Engineer: Which surface of the target does the binder cover?

Analyst: The target is Imm1, an immunity protein from Actinomycetes. The minibinder lies across an arginine-rich patch and the neighbouring loops and strands. All structures and outcomes here are computed predictions, with no experimental test behind them.

Engineer: The target sequence is: MAAEAAGAYRRTPIERADQRISWNRTDQAFFAAGACHILAWVCRASYPDRPIEIAGVRLAGDWQVFHVYALWDGWAFDHSGWNAEPDLLETNTTFEGRPLDSVKIVESLAEFCETHHSRMPHQYWQDPLPRARDYVSRYTPPWA

The starting binder is: SALEEFKREAKGFDYDDIRELFEDYVEELADRPDADEALEEIYEYVVKNYGGMKNAVRAAIERR

The predicted pose of the binder on its target:
């Protein structure tokens, strides 16, 4: 599918306050808002023979990312499936209305969650890893 | 106070939750006579505790 901005799936107040309600969102909404890092790390883990990197989008001048995606050879994977990285960046830039940049994330998942105030897998209503693995499997990777 | 309410709601929230909560407070406080003072207090709290999103929360204030 075409790249879609993460901000288009902004949670409602009740979805933020109640993790069961947050969990019960659609897969696309769940991985766009609140679990994008889970999806990216699971994507990399699903293809261990490929040099997949983790990257994040932030407003220019901020150090904290607001959206995380997996990156392989210029192809980005997020809640919109596999898209060219420039298309992902352009769609998010248009939505945010401000300059963005991208940064490679070299921390472990645990280190990333600590420094970026993101949830570890055990902090979700249910284990998100099987959900993320299933979501990754719905999309044909760009090398296939 | 609005700041104390924000702090209570923010307990256990991740970065995206905090950004979204702040944006809701910008909208919620818009009609109050103390809106500017209350939002400044919340902004300073967010920057102090979640400083990596300073520009994102500034942008939300500017859009009101």
């Amino acid at each position: 599918m075409a790249a879609e901005a993460a901000g288009a799936y902004r949670r409602t107040p009740i979805e933020r306050a109640d993790q069961r309600i947050s969990w019960n969102r659609t897969d696309q909404a769940f991985f766009a808002a609140g679990a994008c890092h889970i999806l990216a790390w699971v994507c990399r883990a699903s293809y261990p023979d490929r040099p997949i990197e983790i990257a994040g989008v932030r407003l220019a001048g901020d150090w904290q990312v607001f959206h995380v995606y997996a990156l392989w050879d210029g192809w980005a994977f997020d809640h919109s499936g596999w898209n060219a990285e420039p298309d992902l960046l352009e769609t998010n830039t248009t939505f945010e209305g401000r300059p963005l940049d991208s940064v490679k994330i070299v921390e472990s998942l645990a280190e990333f969650c600590e420094t970026h105030h993101s949830r570890m897998p055990h902090q979700y209503w249910q284990d998100p890893l099987p959900r993320a693995r299933d979501y990754v499997s719905r999309y044909t990777p760009p090398w296939a | 106070s609005a700041l104390e309410e924000f702090k209570r709601e923010a307990k256990g929230f991740d970065y995206d939750d905090i950004r979204e909560l702040f944006e809701d407070y910008v909208e919620e406080l818009a009609d109050r006579p103390d809106a500017d003072e209350a939002l400044e207090e919340i902004y300073e709290y967010v920057v102090k505790n979640y400083g990596g999103m300073k520009n994102a929360v500034r942008a939300a204030i500017e859009r009101r």

How do they fit together?

Analyst: The binder's second helix and the loop before it face target Arg10, Arg11, Arg16 and Arg119. Its fourth helix and the preceding loop lie against the target loop around Asp62. Each design is compared with the reference, the best so far, which is initially this starting binder.

Engineer: What does E23D do?

Analyst: It scores about level with the reference, which stays. Binder Glu23, in the second helix, packs and forms a salt bridge with target Arg10, which the shorter aspartate hardly reaches. Binder Asp16 gains a hydrogen bond to the backbone of target Gly34, so either that compensates or the bridge contributes little.

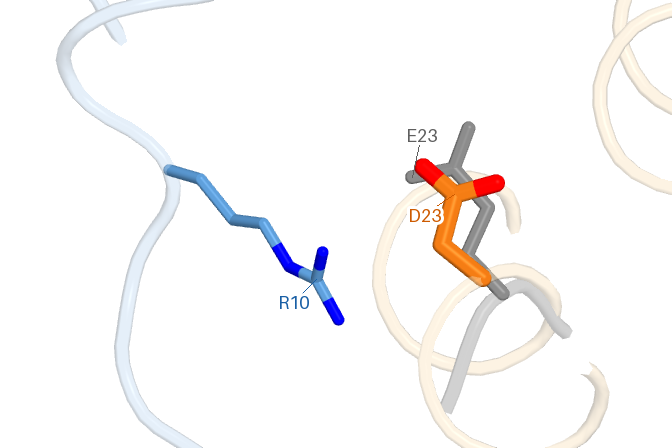
E23D beside target Arg10, with the old side chain gray, the new one orange and target residues blue. In every panel, a dashed line is a polar contact in that particular model; the description keeps to bonds found in a majority of the models.

Engineer: What about D14E/Y15R?

Analyst: The pair is predicted to diminish binding sharply. In the reference, the binder's loop residue Asp14 bridges to target Arg119, while Tyr15 in the second helix packs against target Gln64 and Phe66 and bonds backbone to backbone with His117. The new design has no reliable placement, and the two effects cannot be separated.

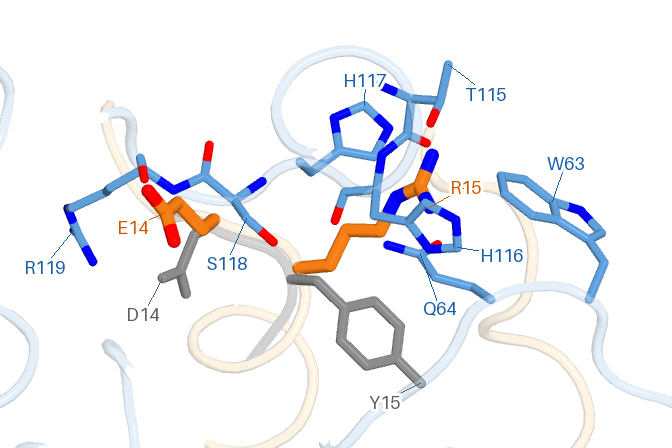
D14E/Y15R laid onto the earlier design's pose, near target Gln64, His117 and Arg119.

Engineer: And R19I, in the second helix?

Analyst: That is expected to hurt. Binder Arg19 forms a salt bridge with target Glu96, which isoleucine cannot do. Losing that charge pair is a plausible cause, though the docking is too uncertain to show the new contacts.

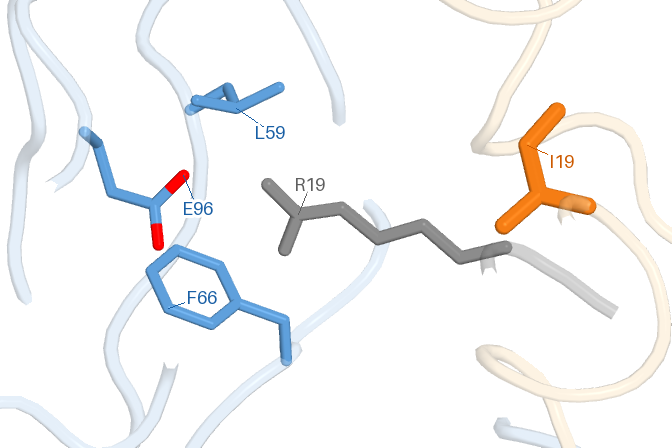
R19I with target Leu59, Phe66 and Glu96.

Engineer: How does D16S fare?

Analyst: It scores above the reference and takes its place. Binder Asp16, early in the second helix, only grazes target Arg11, Gly34 and Phe66, whereas serine hydrogen-bonds to Arg11. A small hydroxyl probably suits this spot better than a carboxylate with no firm partner.

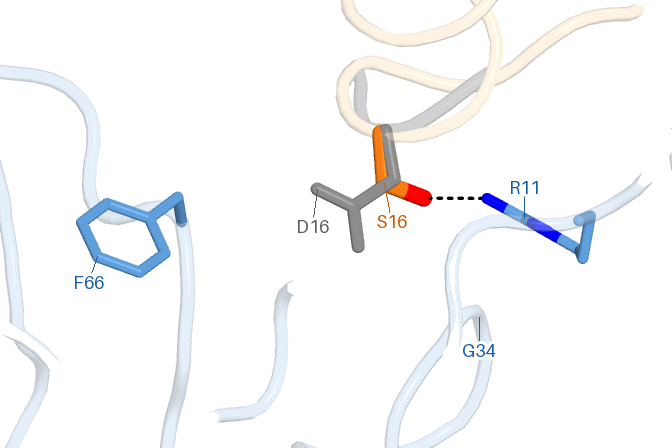
D16S among target Arg11, Gly34 and Phe66.

Engineer: With Ser16 in place, what does K54Y do?

Analyst: It is predicted to diminish binding. Binder position 54, in the fourth helix, hydrogen-bonds to target Asp62 through its backbone with either side chain. The contacts therefore leave the drop unexplained.

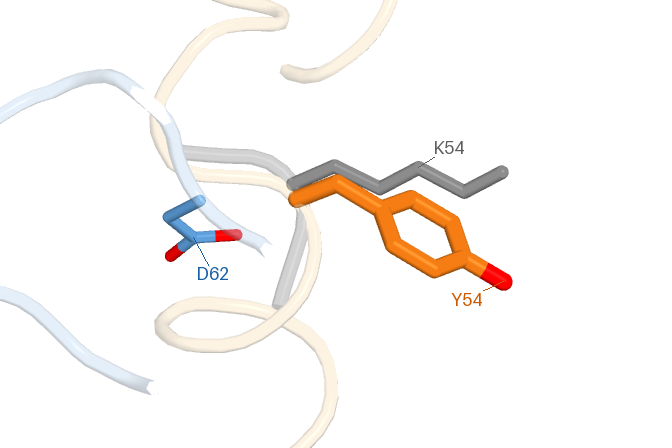
K54Y next to target Asp62.

Engineer: What happens with E20W?

Analyst: This design falls below the reference. Binder Glu20, in the second helix, packs against target Arg10, Arg11 and Arg16, bridges to the latter two and hydrogen-bonds to the Arg11 backbone. Tryptophan keeps only the packing on Arg10, and binder Phe13, Tyr15 and Ser16 lose contacts too. Bulk seems a poor replacement for charge here.

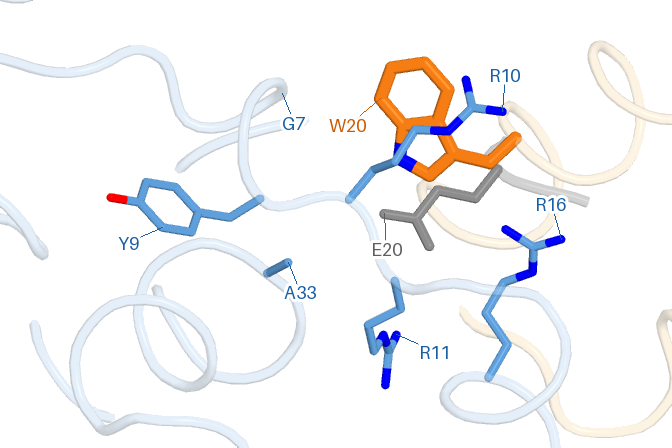
E20W with target Arg10, Arg11 and Arg16.

Engineer: And Y15N?

Analyst: It is expected to hurt. Asparagine keeps the packing on target Gln64 and the backbone bond with His117, and adds a hydrogen bond to the His116 backbone. However, packing against target His117 disappears, as does that of binder Phe13 on target Ala17. The ring's broad surface may be worth more than the added bond.

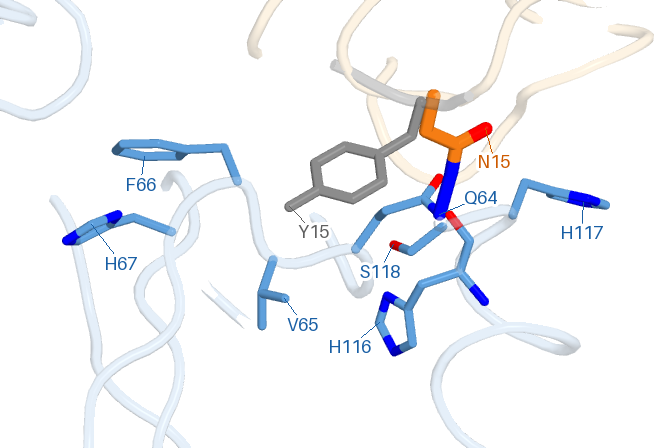
Y15N near target Gln64, Phe66, His116 and His117.

Engineer: What comes of N49E/N55E?

Analyst: Together they are predicted to boost binding, and this becomes the reference. Binder position 49, in the third helix, has no lasting target contact before or after. In the fourth helix, Glu55 gives up the asparagine's hydrogen bonds to target Ala60 and Asp62, apart from its own backbone bond to Asp62, and extends its packing to Leu59 and Gly61. Binder Gly52 loses a backbone bond with target Trp63. The wider packing may help, but neither substitution can be credited alone.

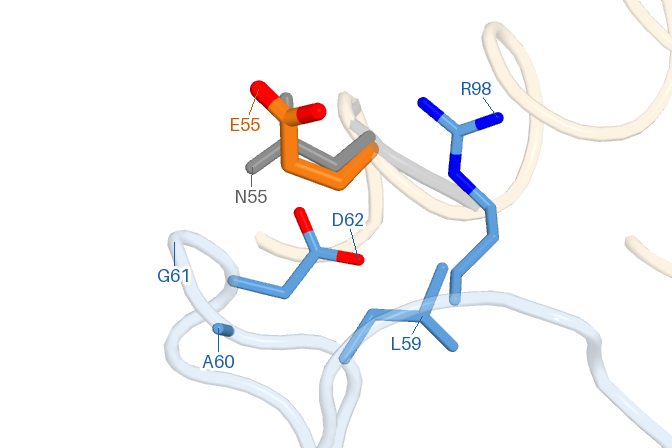
N55E with target Leu59, Ala60, Gly61 and Asp62.

Engineer: How about D17E?

Analyst: It scores far above the reference and is carried forward. Binder Asp17, in the second helix, already bridges to target Arg11 and Arg119. Glutamate keeps both bridges, packs against Arg11 and Arg16, and hydrogen-bonds to Gln19. Binder Tyr15 also gains packing on target Val65 and a bond to the Phe66 backbone, while binder Gly52 regains its bond with target Trp63. The extra methylene apparently lets the acid reach further and the whole binder seat more snugly.

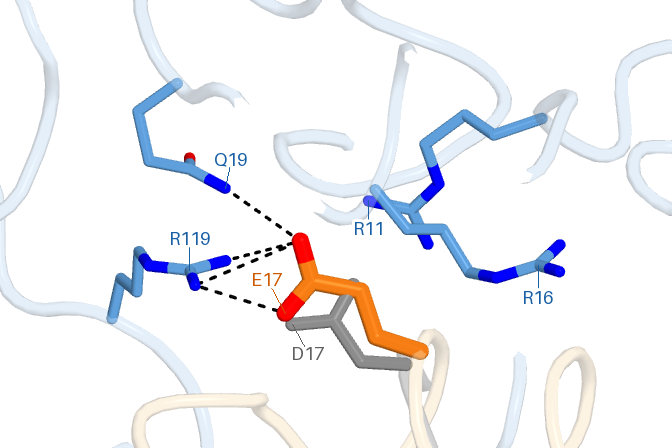
D17E among target Arg11, Arg16, Gln19 and Arg119.

Engineer: What does M53D/A56D do on that background?

Analyst: The combination is expected to hurt. The binder's loop residue Met53 packs on target Gln64, and the backbone of Ala56, in the fourth helix, bonds to target Asp62. Neither aspartate holds a stable contact. Binder Tyr15 loses target Val65 and its Phe66 bond, despite new contacts from binder Arg19 and Glu27. Repulsion from target Asp62 could contribute, but the two effects are entangled.

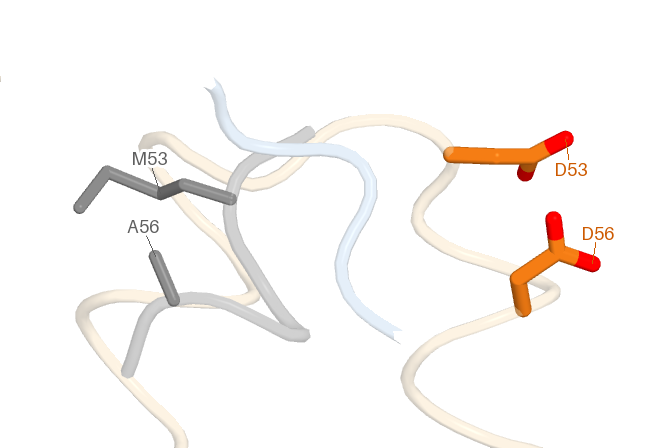
M53D/A56D, with the old binder laid onto the new pose and no target residue near enough to draw.

Engineer: And M53K by itself?

Analyst: It scores below the reference. Lysine trades methionine's packing on target Gln64 for packing on Gly61 and a backbone bond to Asp62. Other contacts appear, but binder Tyr15 loses its hold on target Val65 and Phe66. Both designs with a charge at binder position 53 fare worse, suggesting that uncharged packing suits it.

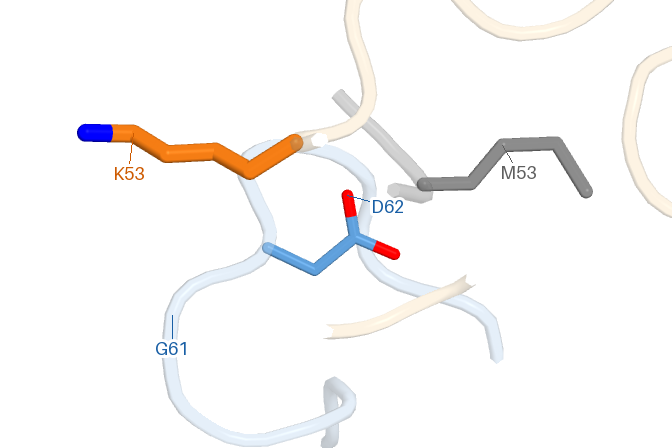
M53K near target Gly61 and Asp62, with the old binder laid onto the new pose.

Engineer: What is the prediction for L21W?

Analyst: It is expected to hurt badly. Leucine and tryptophan alike only brush target Arg16, so direct contacts don't explain it. Binder Asp14 gains a bridge to target Arg11, while binder Tyr15 and Glu20 lose hydrogen bonds to target Phe66 and Arg10, respectively. Perhaps the large ring disturbs how the second helix sits within the binder.

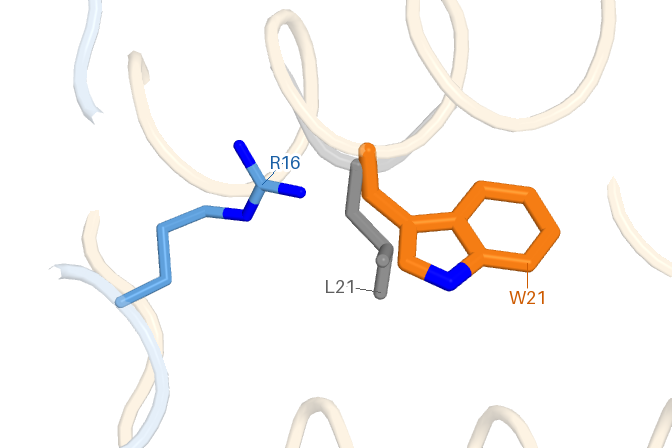
L21W beside target Arg16.

Engineer: What about E20K?

Analyst: Predicted binding diminishes greatly. Binder Glu20 engages target Arg10, Arg11 and Arg16, and with lysine there the binder has no dependable pose. A positive charge among those arginines is probably repelled, on top of losing the salt bridges.

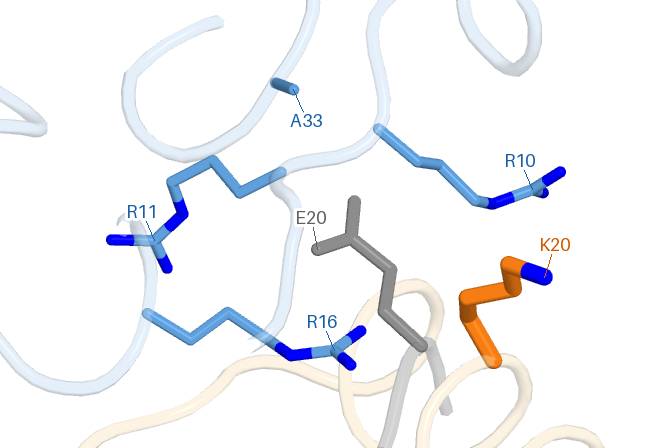
E20K with target Arg10, Arg11 and Arg16.

Engineer: How does D14N compare?

Analyst: It comes in below the reference. Binder Asp14 packs and pairs with target Arg119, while the neutral amide merely skims His117, Ser118 and Arg119. Binder Gly12 loses its backbone bond to target Arg119, and binder Tyr15 loses contacts too. A new bridge from binder Arg63 to target Glu96 does not make up for it, so the charge at position 14 appears useful.

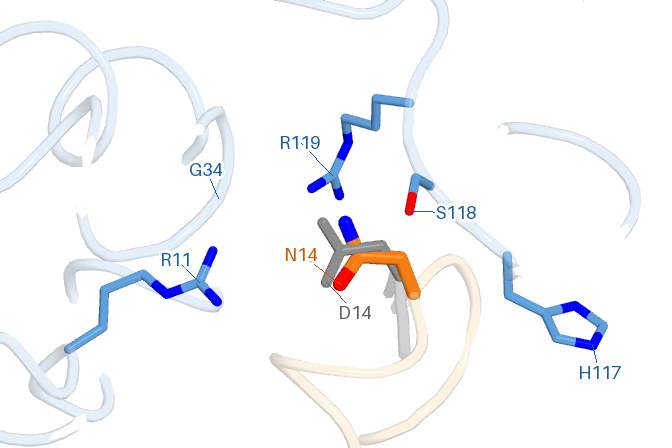
D14N near target His117, Ser118 and Arg119.

Engineer: And D14E alone?

Analyst: It is predicted to diminish binding strongly. Glutamate keeps the contacts with target Arg119 and even adds a bridge to Arg11. Yet binder Gly12, Tyr15 and Glu17 lose their hydrogen bonds to target Arg119, Phe66 and Gln19, respectively. The longer chain may displace its neighbours, so this position seems to need aspartate's length as well as its charge. That could also contribute to the D14E/Y15R result.

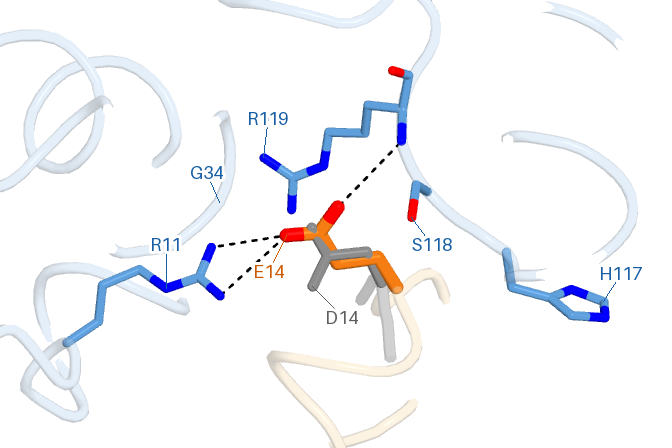
D14E with target Arg11 and Arg119.

Engineer: What does E20Q/E23Q do?

Analyst: It scores far below the reference. Binder Gln20 still packs on target Arg10 and Arg16 but has no salt bridges or hydrogen bonds, and Gln23 scarcely meets Arg10. The binder shifts, and its Tyr15 loses target Val65 and the Phe66 bond. The earlier single substitutions make position 20 the likelier cause, though this pair cannot establish that.

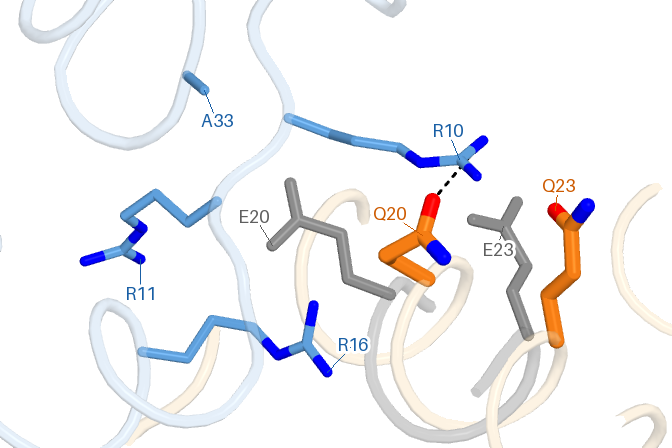
E20Q/E23Q facing target Arg10, Arg11 and Arg16.

Engineer: What about G52R?

Analyst: That is expected to hurt considerably. Binder Gly52, in the loop before the fourth helix, bonds backbone to backbone with target Trp63 and Gln64. Arginine makes no persistent contact, and despite gains elsewhere, binder Tyr15 comes away from target Val65 and Phe66. Glycine's small size and flexibility probably permit the close approach of the backbones.

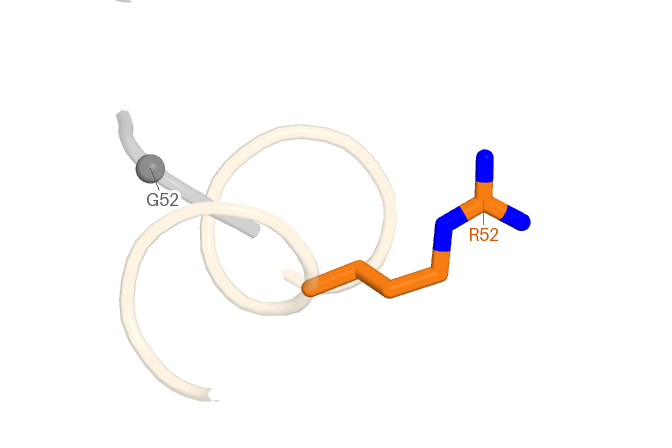
G52R, with the old binder laid onto the new pose and no target residue within drawing range.

Engineer: And E17Y?

Analyst: The design drops well below the reference, a large loss. Tyrosine still packs against target Arg11 and Arg16 but forfeits the bridges to Arg11 and Arg119 and the bond to Gln19. Binder Gly12, Phe13 and Asp14 also lose contacts. Reach without negative charge appears insufficient here.

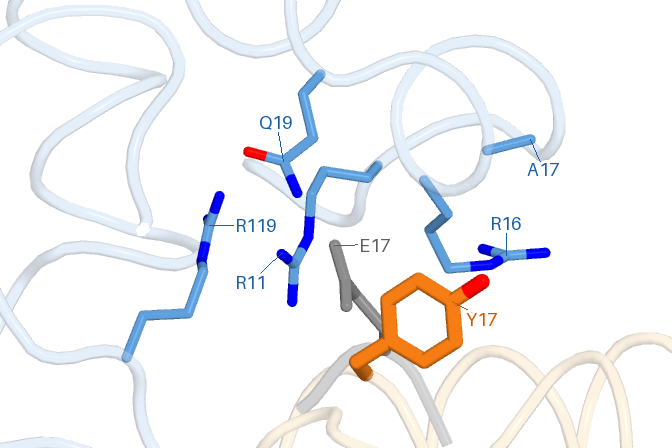
E17Y among target Arg11, Arg16, Gln19 and Arg119.

Engineer: How does E62Q fare?

Analyst: Predicted binding is essentially unchanged, and the reference stays. Binder Glu62, in the fourth helix, forms a salt bridge with target Arg98, and glutamine replaces it with a hydrogen bond. A neutral polar partner seems adequate for this arginine.

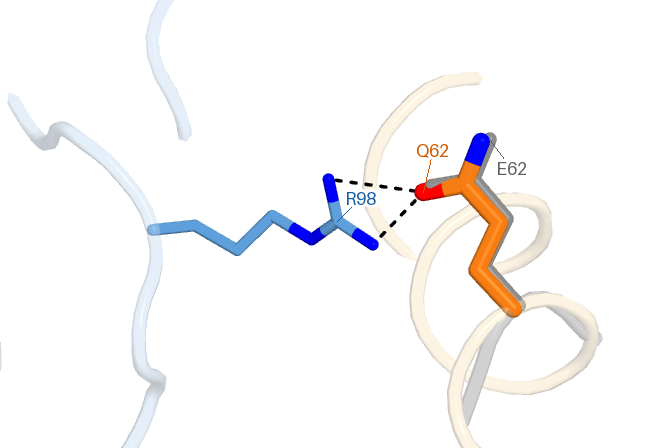
E62Q beside target Arg98.

Engineer: Which design is best overall?

Analyst: The one carrying D16S/D17E/N49E/N55E scores far above the start, with a confidently predicted interface. Its sequence is: SALEEFKREAKGFDYSEIRELFEDYVEELADRPDADEALEEIYEYVVKEYGGMKEAVRAAIERR

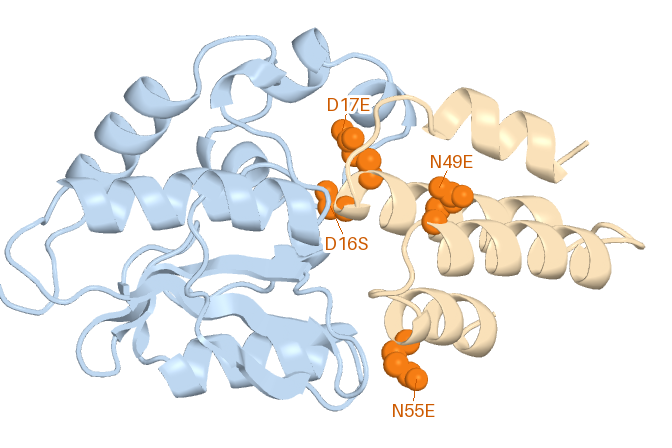
The whole final complex, with the target pale blue, the binder pale orange and side chains that differ from the start as orange spheres.

Engineer: So what does this target want from a binder?

Analyst: The predictions favor acids of the right length facing target Arg10, Arg11, Arg16 and Arg119: aspartate at binder position 14, and glutamate at 17 and 20. Beside them, they favor a small serine at 16, arginine at 19 opposite target Glu96, and tyrosine at 15 lying against target Gln64, Val65, Phe66 and His117. That tyrosine loses contacts in many lower-scoring designs, even when the substitution is distant in sequence.

Along the target loop around Asp62, the favored arrangement is close backbone contact, with binder Gly52, Met53, Lys54 and Ala56 retained. Glutamates at binder positions 49 and 55 are supported only as a pair. Binder positions 23 and 62 tolerate the conservative substitutions tried.

The predictions argue against neutralizing or reversing the central acids, lengthening binder Asp14, and placing large rings at binder positions 17, 20, 21 or 54. They also disfavor replacing binder Gly52 with a bulky residue or putting a charge at 53. An extra salt bridge is not expected to pay off if it costs the surrounding hydrogen bonds and packing.